Interviewer: A single phenylalanine is the only aromatic residue in this site, where arginines and glutamates abound. The target is UPF0235 protein E0L93_07075 from Rubrobacteraceae, and the binder is a nanobody.

Target: MIEEGDGVRINLRVSPGAKRTEVKGLYGGDALKLSVAAPPVGGRANDEIRRFLARSAGVPVSRVEIVRGGSGRSKQVAIRGIGARAVREALGP

Starting nanobody: QVQLVESGGGLVQAEGSLRLSCLVSGDVFDLLNIGWYRQAPGKQREFVARIGYADRLTYADSVRGRFTISKDNSKKTLYLQMGSLQPEDTAVYYCRLIAGGAYWGQGTQVTVSS

Predicted starting complex, target first:
Amino acid sequence: MIEEGDGVRINLRVSPGAKRTEVKGLYGGDALKLSVAAPPVGGRANDEIRRFLARSAGVPVSRVEIVRGGSGRSKQVAIRGIGARAVREALGP
Amino acid sequence: QVQLVESGGGLVQAEGSLRLSCLVSGDVFDLLNIGWYRQAPGKQREFVARIGYADRLTYADSVRGRFTISKDNSKKTLYLQMGSLQPEDTAVYYCRLIAGGAYWGQGTQVTVSS
């Protein structure tokens, strides 16, 4: 993930339709692999991703935006008002 | 801002139990992504337990089955019930909240005597 302004950008590889939304590890060495407890239709997976990241990082959902790959499995997300270290702590052990 | 105050530490014999509390004050949304860490003398701070997304509980392997994390959102309090305590559990225990950044309490000392 890359710090940008007052926030971070995160590359994701998502697996929708899972039982639980959780981090599964790295994908391709530079993206975060995420299972998503929502179907890949009607923006529902994107909503679940935004909720997961927001609640994990302790920021409002409005600070989480999918900036690239809205309809694909490879996505880029921006989270405002948080540093990369805090995001790593939020998403890791 | 946000403040965290731990309590409930003390001296206890091996195989004993303690319950830690962490009172959270300030402007926070909820007790989402909140947990316990500990630091023994001369060692790095290590993860103990966390309540995360969808109230998922996560424990370090060294405490799984012996420690139970819980929260009471109405009291803005996080708990750690520690059972079957061993001398290796001796440490300062810290509460941590992620709310747009990490907030830490001052810590509470737990000492387990043999």
């Amino acid at each position: 993930m890359i710090e940008e302004g007052d926030g971070v950008r995160i590359n994701l590889r998502v697996s929708p339709g899972a039982k639980r939304t959780e981090v599964k590890g790295l994908y391709g060495g530079d993206a975060l692999k995420l299972s998503v407890a929502a179907p890949p239709v009607g923006g529902r997976a994107n909503d679940e991703i935004r909720r997961f990241l927001a609640r994990s990082a302790g920021v409002p959902v409005s600070r989480v935006e999918i900036v690239r790959g809205g309809s694909g499995r490879s996505k880029q997300v921006a989270i405002r008002g948080i540093g990369a270290r805090a995001v790593r702590e939020a998403l890791g052990p | 801002q946000v403040q965290l105050v731990e309590s409930g530490g003390g001296l206890v014999q091996a195989e004993g139990s303690l319950r830690l509390s962490c009172l959270v004050s300030g402007d926070v949304f909820d007790l989402l992504n909140i947990g316990w860490y500990r630091q023994a003398p001369g060692k790095q701070r290590e993860f103990v337990a966390r309540i995360g997304y969808a109230d998922r509980l996560t424990y370090a392997d060294s405490v799984r089955g012996r420690f139970t994390i819980s929260k009471d959102n109405s009291k803005k309090t996080l708990y750690l019930q520690m059972g079957s305590l061993q001398p290796e559990d001796t440490a300062v225990y810290y509460c941590r909240l992620i709310a747009g950044g990490a907030y830490w309490g001052q810590g509470t000392q737990v000492t387990v005597s043999s």

How do they meet?

Designer: Every structure and outcome here is predicted by computation, with no binding measured. Numbering runs sequentially along each chain. In the binder's CDR2, Y53 rests against that phenylalanine, F52, and target T21, E48, R51 and R55, hydrogen-bonding to E48. CDR1 meets target R55, S56 and A90, while CDR3 lies along target A57, G58 and A90.

Interviewer: What does the replacement A99T do in CDR3?

Designer: It comes out far behind in the prediction. Binder A99 only grazes target A57 and G58, yet with threonine the nanobody has no reliable placement. A polar side chain branching near the backbone may suit this loop poorly, but the contacts don't settle it.

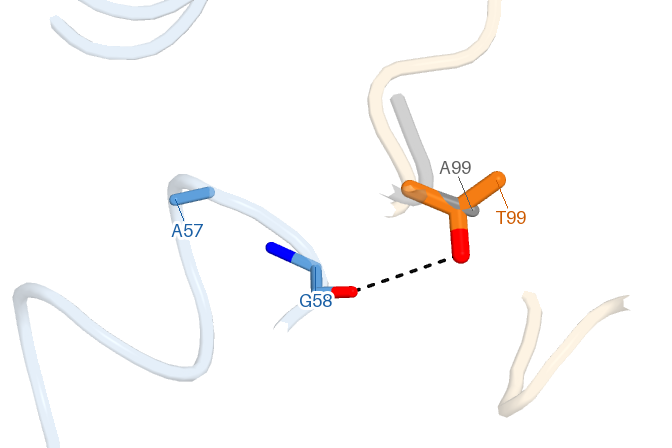
A99T beside target A57 and G58, with the old side chain gray, the new one orange and target residues blue. The close-ups each come from a single predicted structure, whose polar contacts are dashed; some don't hold up in repeat predictions, and the text doesn't count them.

Interviewer: And R50G with R56Y, in CDR2?

Designer: The pair is predicted to be harmless but no real help, so the starting design stays. Binder R50 loses its hydrogen bond to target G92's backbone and its contact with P93. Binder Y56 gives up a salt bridge to target E22, but leans on target R20 without the arginine's like charge. The losses and gains may cancel.

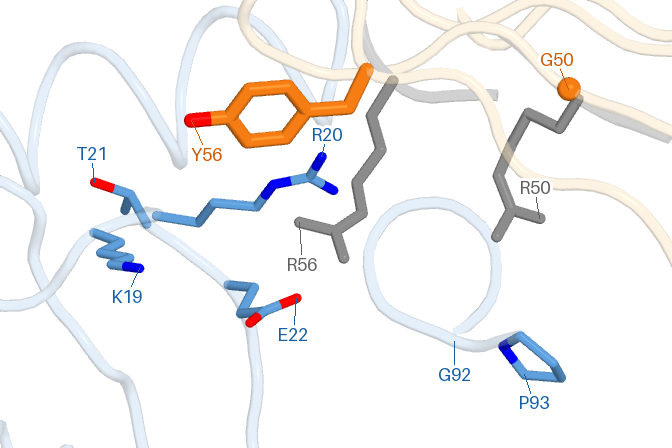
R50G and R56Y with target R20, E22, G92 and P93.

Interviewer: What about F29L and L32N, in CDR1?

Designer: The modelled interface improves, making this the best design so far. Binder N32 lies against target R55 as the leucine did, and its amide adds a hydrogen bond to that residue's backbone. Position 29 has no lasting contact either way. Elsewhere, binder D30 gains a salt bridge to target R55 and binder I98 reaches target E89, though binder R50 loses its bond to target G92. N32 is the likelier contributor, but neither replacement is tested alone.

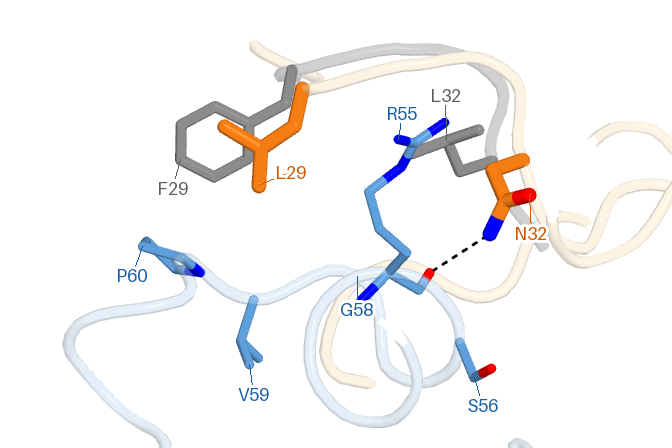
F29L and L32N with target R55, S56 and G58.

Interviewer: Next door in CDR1, how does N33L fare?

Designer: The calculation strongly disfavors it. Binder N33 hydrogen-bonds to the backbone of target S56 and A90. Leucine is similar in size but its side chain cannot make those bonds, which may be why no dependable complex emerges.

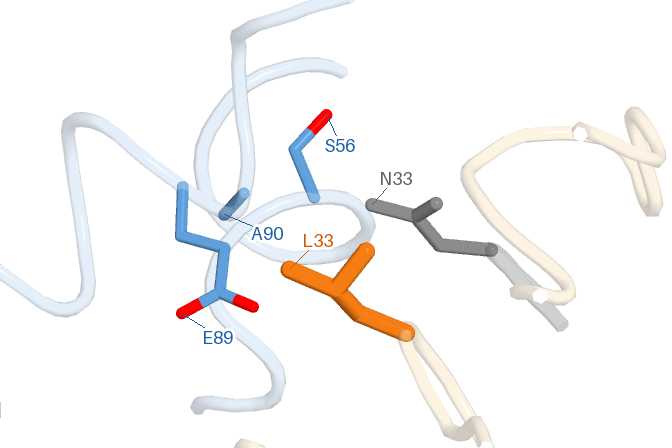
N33L with target S56, E89 and A90.

Interviewer: Suppose CDR3 takes A99L and G101N together.

Designer: That falls far behind the best design so far in the prediction. Binder A99 skims target A57 and G58, and binder G101 skims target A57 and A86. With both enlarged, the binding arrangement becomes uncertain, and such light contacts don't explain why.

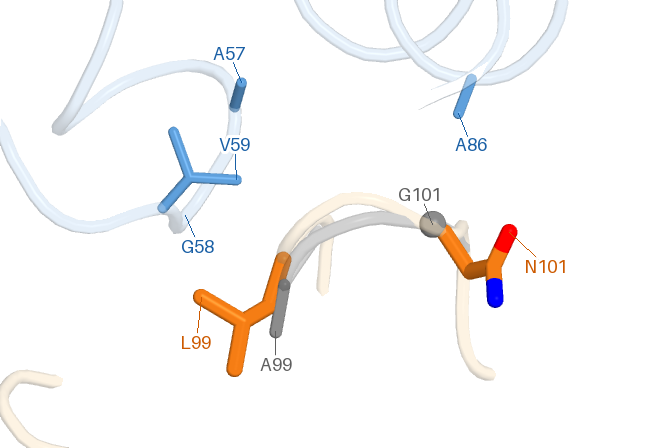
A99L and G101N laid onto the earlier design's pose, with target A57, G58 and A86.

Interviewer: And G101N paired with A102I?

Designer: This pair is predicted to stabilize the complex, and both replacements carry forward. Binder A102 hardly reached target E89, whereas I102 nestles against R85, A86 and E89 on a target helix. Charged side chains have hydrocarbon stems, which probably offer isoleucine a nonpolar surface. Binder R96 also gains a salt bridge to target E89, while binder N101 only brushes target A86.

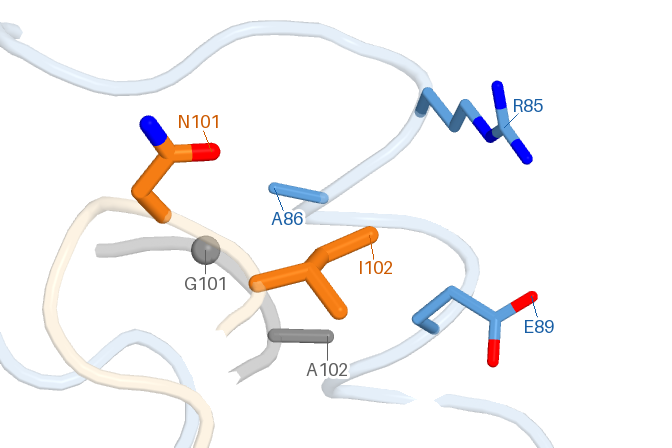
G101N and A102I with target R85, A86 and E89.

Interviewer: Back in CDR1, what happens with D30L and N33V?

Designer: The modelled interface deteriorates sharply. Binder L30 loses the salt bridge to target R55. Binder V33 touches target S56 but lacks asparagine's hydrogen bonds, and binder N32 loses its bond to target R55 too. Nonpolar contact seems a poor substitute for this polar network.

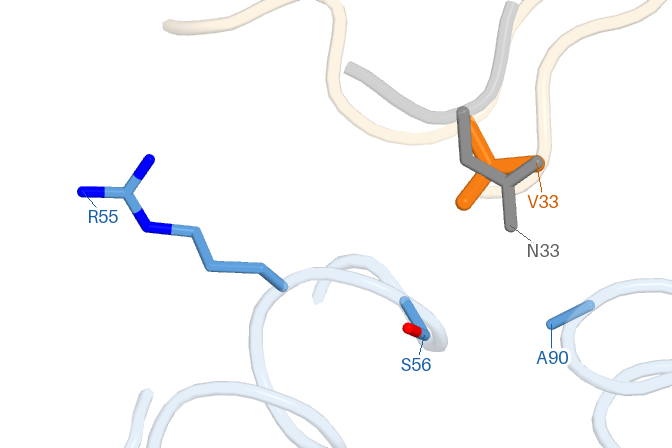
N33V with target R55, S56 and A90.

Interviewer: What does I98W do in CDR3?

Designer: It is predicted to be very harmful. Binder I98 fits against target A57, E89 and A90, and with tryptophan the nanobody finds no convincing position. The double ring is probably too large for that space.

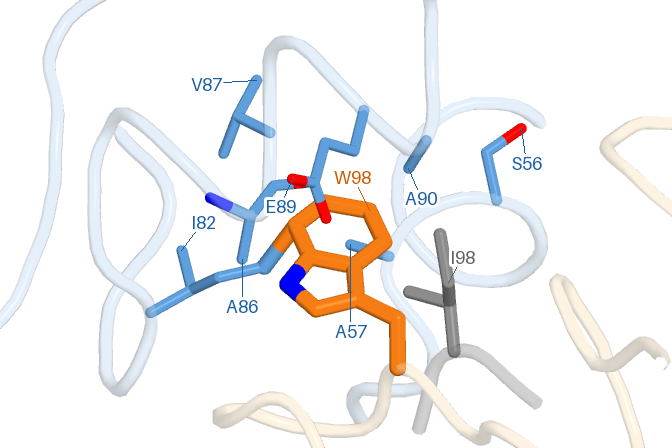
I98W with target A57, A86, E89 and A90.

Interviewer: How about R56F in CDR2 with G100S in CDR3?

Designer: They are heavily disfavored by the calculation. Phenylalanine cannot keep binder R56's salt bridge to target E22, and binder G100 normally bonds backbone to backbone with target A57 and G58. The new contacts are too uncertain to read. Since tyrosine at 56 was tolerated alongside R50G, suspicion falls on losing glycine, which allows backbone shapes other residues resist.

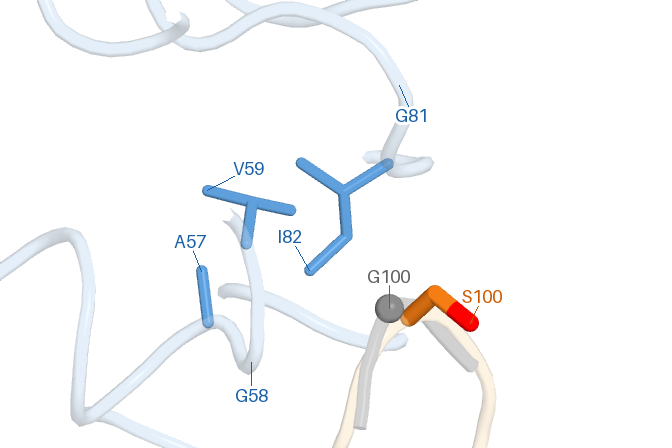
G100S with target A57, G58, G81 and I82.

Interviewer: What of N32I in CDR1 with R50E in CDR2?

Designer: The prediction puts them far behind. Binder I32 still lies against target R55 but loses the hydrogen bond. Binder R50, by now bonded to target P93's backbone, becomes a glutamate with no stable partner. Binder N33 gains contact with target A90, but binder Y53 loses packing against target E48 and R51, as does binder I98 against target A57. Either replacement could be responsible.

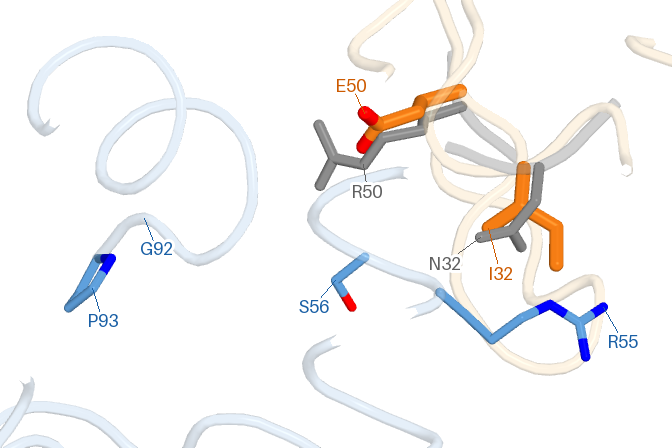
N32I and R50E with target R55, S56, G92 and P93.

Interviewer: And Y53H alone, in CDR2?

Designer: It is predicted to destabilize the complex greatly. Histidine sits against target V23, F52 and L91, keeping only F52 of tyrosine's partners and losing the hydrogen bond to E48. Binder I98 and I102 also lose target A57 and E89, respectively. The longer phenol side chain may hold the whole nanobody in register.

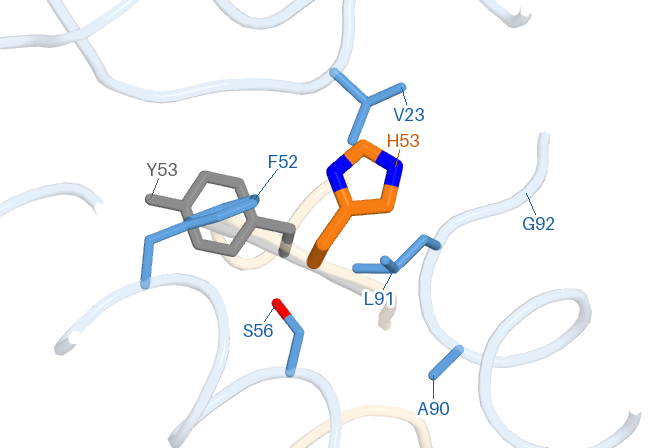
Y53H with the old binder laid onto the new pose, showing target V23, F52 and L91.

Interviewer: How does the trial of D30Q with N33Y go in CDR1?

Designer: The calculation disfavors it by a wide margin. Glutamine lacks the charge that pairs binder D30 with target R55, and tyrosine puts a bulky ring where binder N33 bonds to target S56 and A90. Either might explain why no trustworthy arrangement appears.

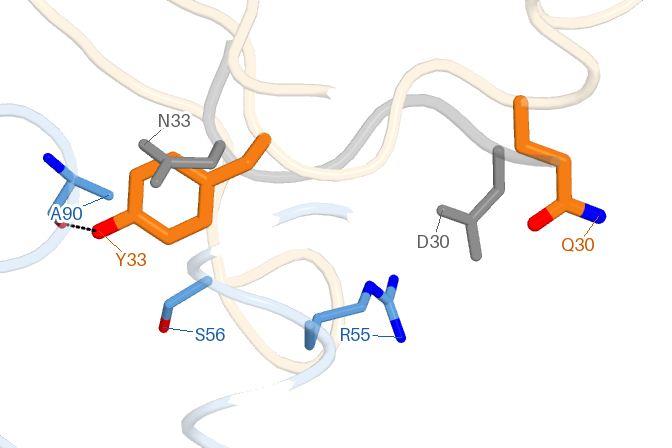
D30Q and N33Y with target R55, S56 and A90.

Interviewer: What if N33Y comes with G100A in CDR3?

Designer: That is predicted to be severely harmful. Both original binder residues grip target backbone, N33 at S56 and A90, and G100 at A57 and G58. Without them the nanobody has no clear placement, though the blame can't be divided.

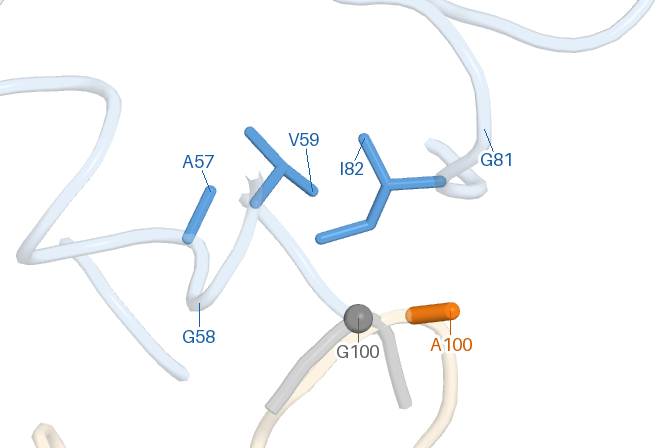
G100A with target A57, G58, G81 and I82.

Interviewer: Within CDR3, what about I98V and N101W?

Designer: They come out far behind in the prediction. Valine trims the side chain facing target A57, E89 and A90, while tryptophan adds bulk near target A86. Lost packing or crowding could be the cause, but the modelled complex is too doubtful to tell.

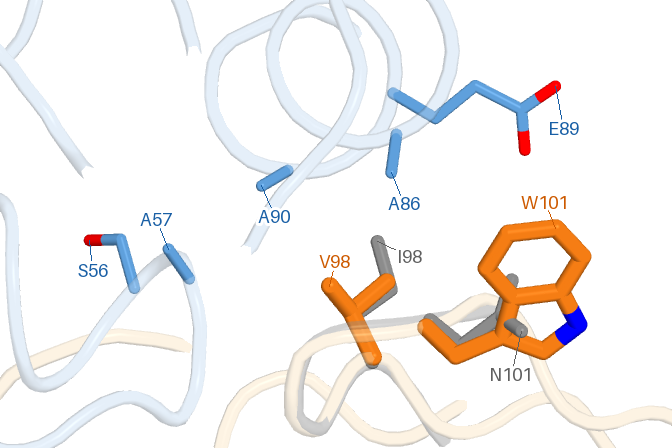
I98V and N101W with target A57, A86, E89 and A90.

Interviewer: And N32Y in CDR1 with I98H in CDR3?

Designer: Strong destabilization of the complex is predicted. A large ring replaces the amide bonded to target R55, and a polar ring replaces the hydrocarbon against target A57, E89 and A90. No credible fit results. Every variant at binder position 98 fares badly, suggesting that isoleucine's shape matters, although only tryptophan is tested alone.

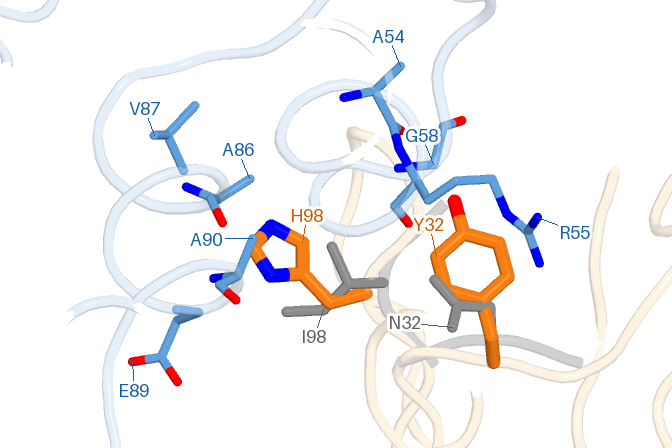
N32Y and I98H laid onto the earlier design's pose, with target R55, E89 and A90.

Interviewer: What does A99L do by itself in CDR3?

Designer: It comes out ahead of the best design so far in the prediction and is kept. Where alanine only grazed target A57 and G58, leucine settles onto G58, whose lack of a side chain probably leaves room. This design differs from the unsuccessful A99L and G101N variant only by A102I, so binder I102 makes the difference, perhaps by anchoring the loop.

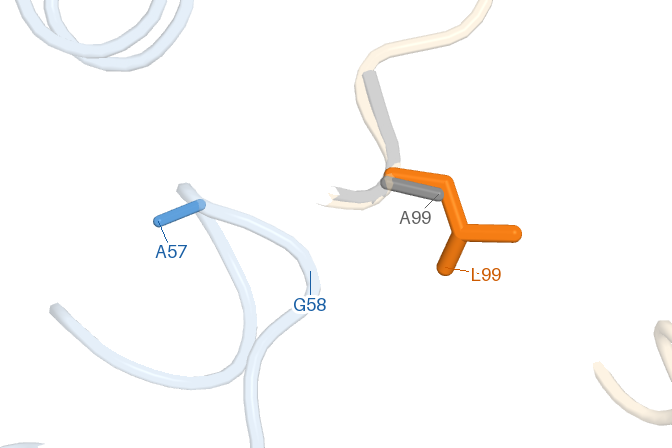
A99L with target A57 and G58.

Interviewer: Which design is best overall?

Designer: The one carrying F29L, L32N, A99L, G101N and A102I. It is far ahead of the start in the prediction, and its interface is modelled with confidence.

Its sequence is: QVQLVESGGGLVQAEGSLRLSCLVSGDVLDLNNIGWYRQAPGKQREFVARIGYADRLTYADSVRGRFTISKDNSKKTLYLQMGSLQPEDTAVYYCRLILGNIYWGQGTQVTVSS

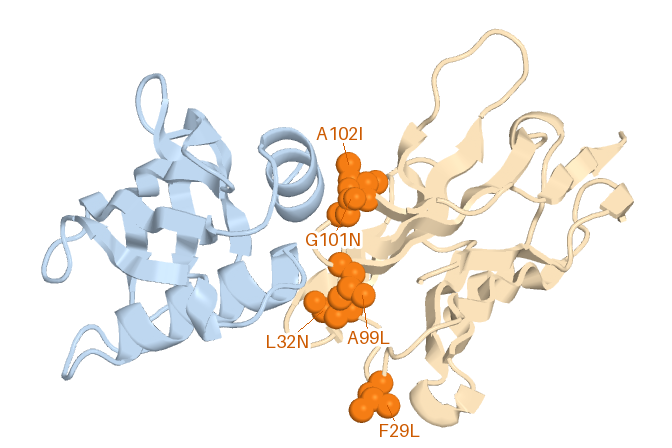
The whole final complex, with the target pale blue, the binder pale orange and side chains that differ from the start as orange spheres.

Interviewer: So what does this target want from a binder?

Designer: The predictions favor compact partners for its exposed backbone: asparagine at binder position 32 for target R55, asparagine at 33 for target S56 and A90, and glycine at 100 for target A57 and G58. They favor tyrosine at binder position 53, against target F52 and bonded to E48. In CDR3 they favor aliphatic packing, with isoleucines at 98 and 102 along the helix bearing target E89 and, once I102 is present, leucine at 99. Binder D30 and R96 supply opposite charges to target R55 and E89, while binder R50 and R56 appear less essential.

The predictions argue against nonpolar or aromatic residues in place of those CDR1 asparagines, histidine at 53, resizing 98, threonine at 99 in the starting loop, and adding a side chain at 100. Several of those warnings, including the ones for 32 and 100, rest on paired replacements.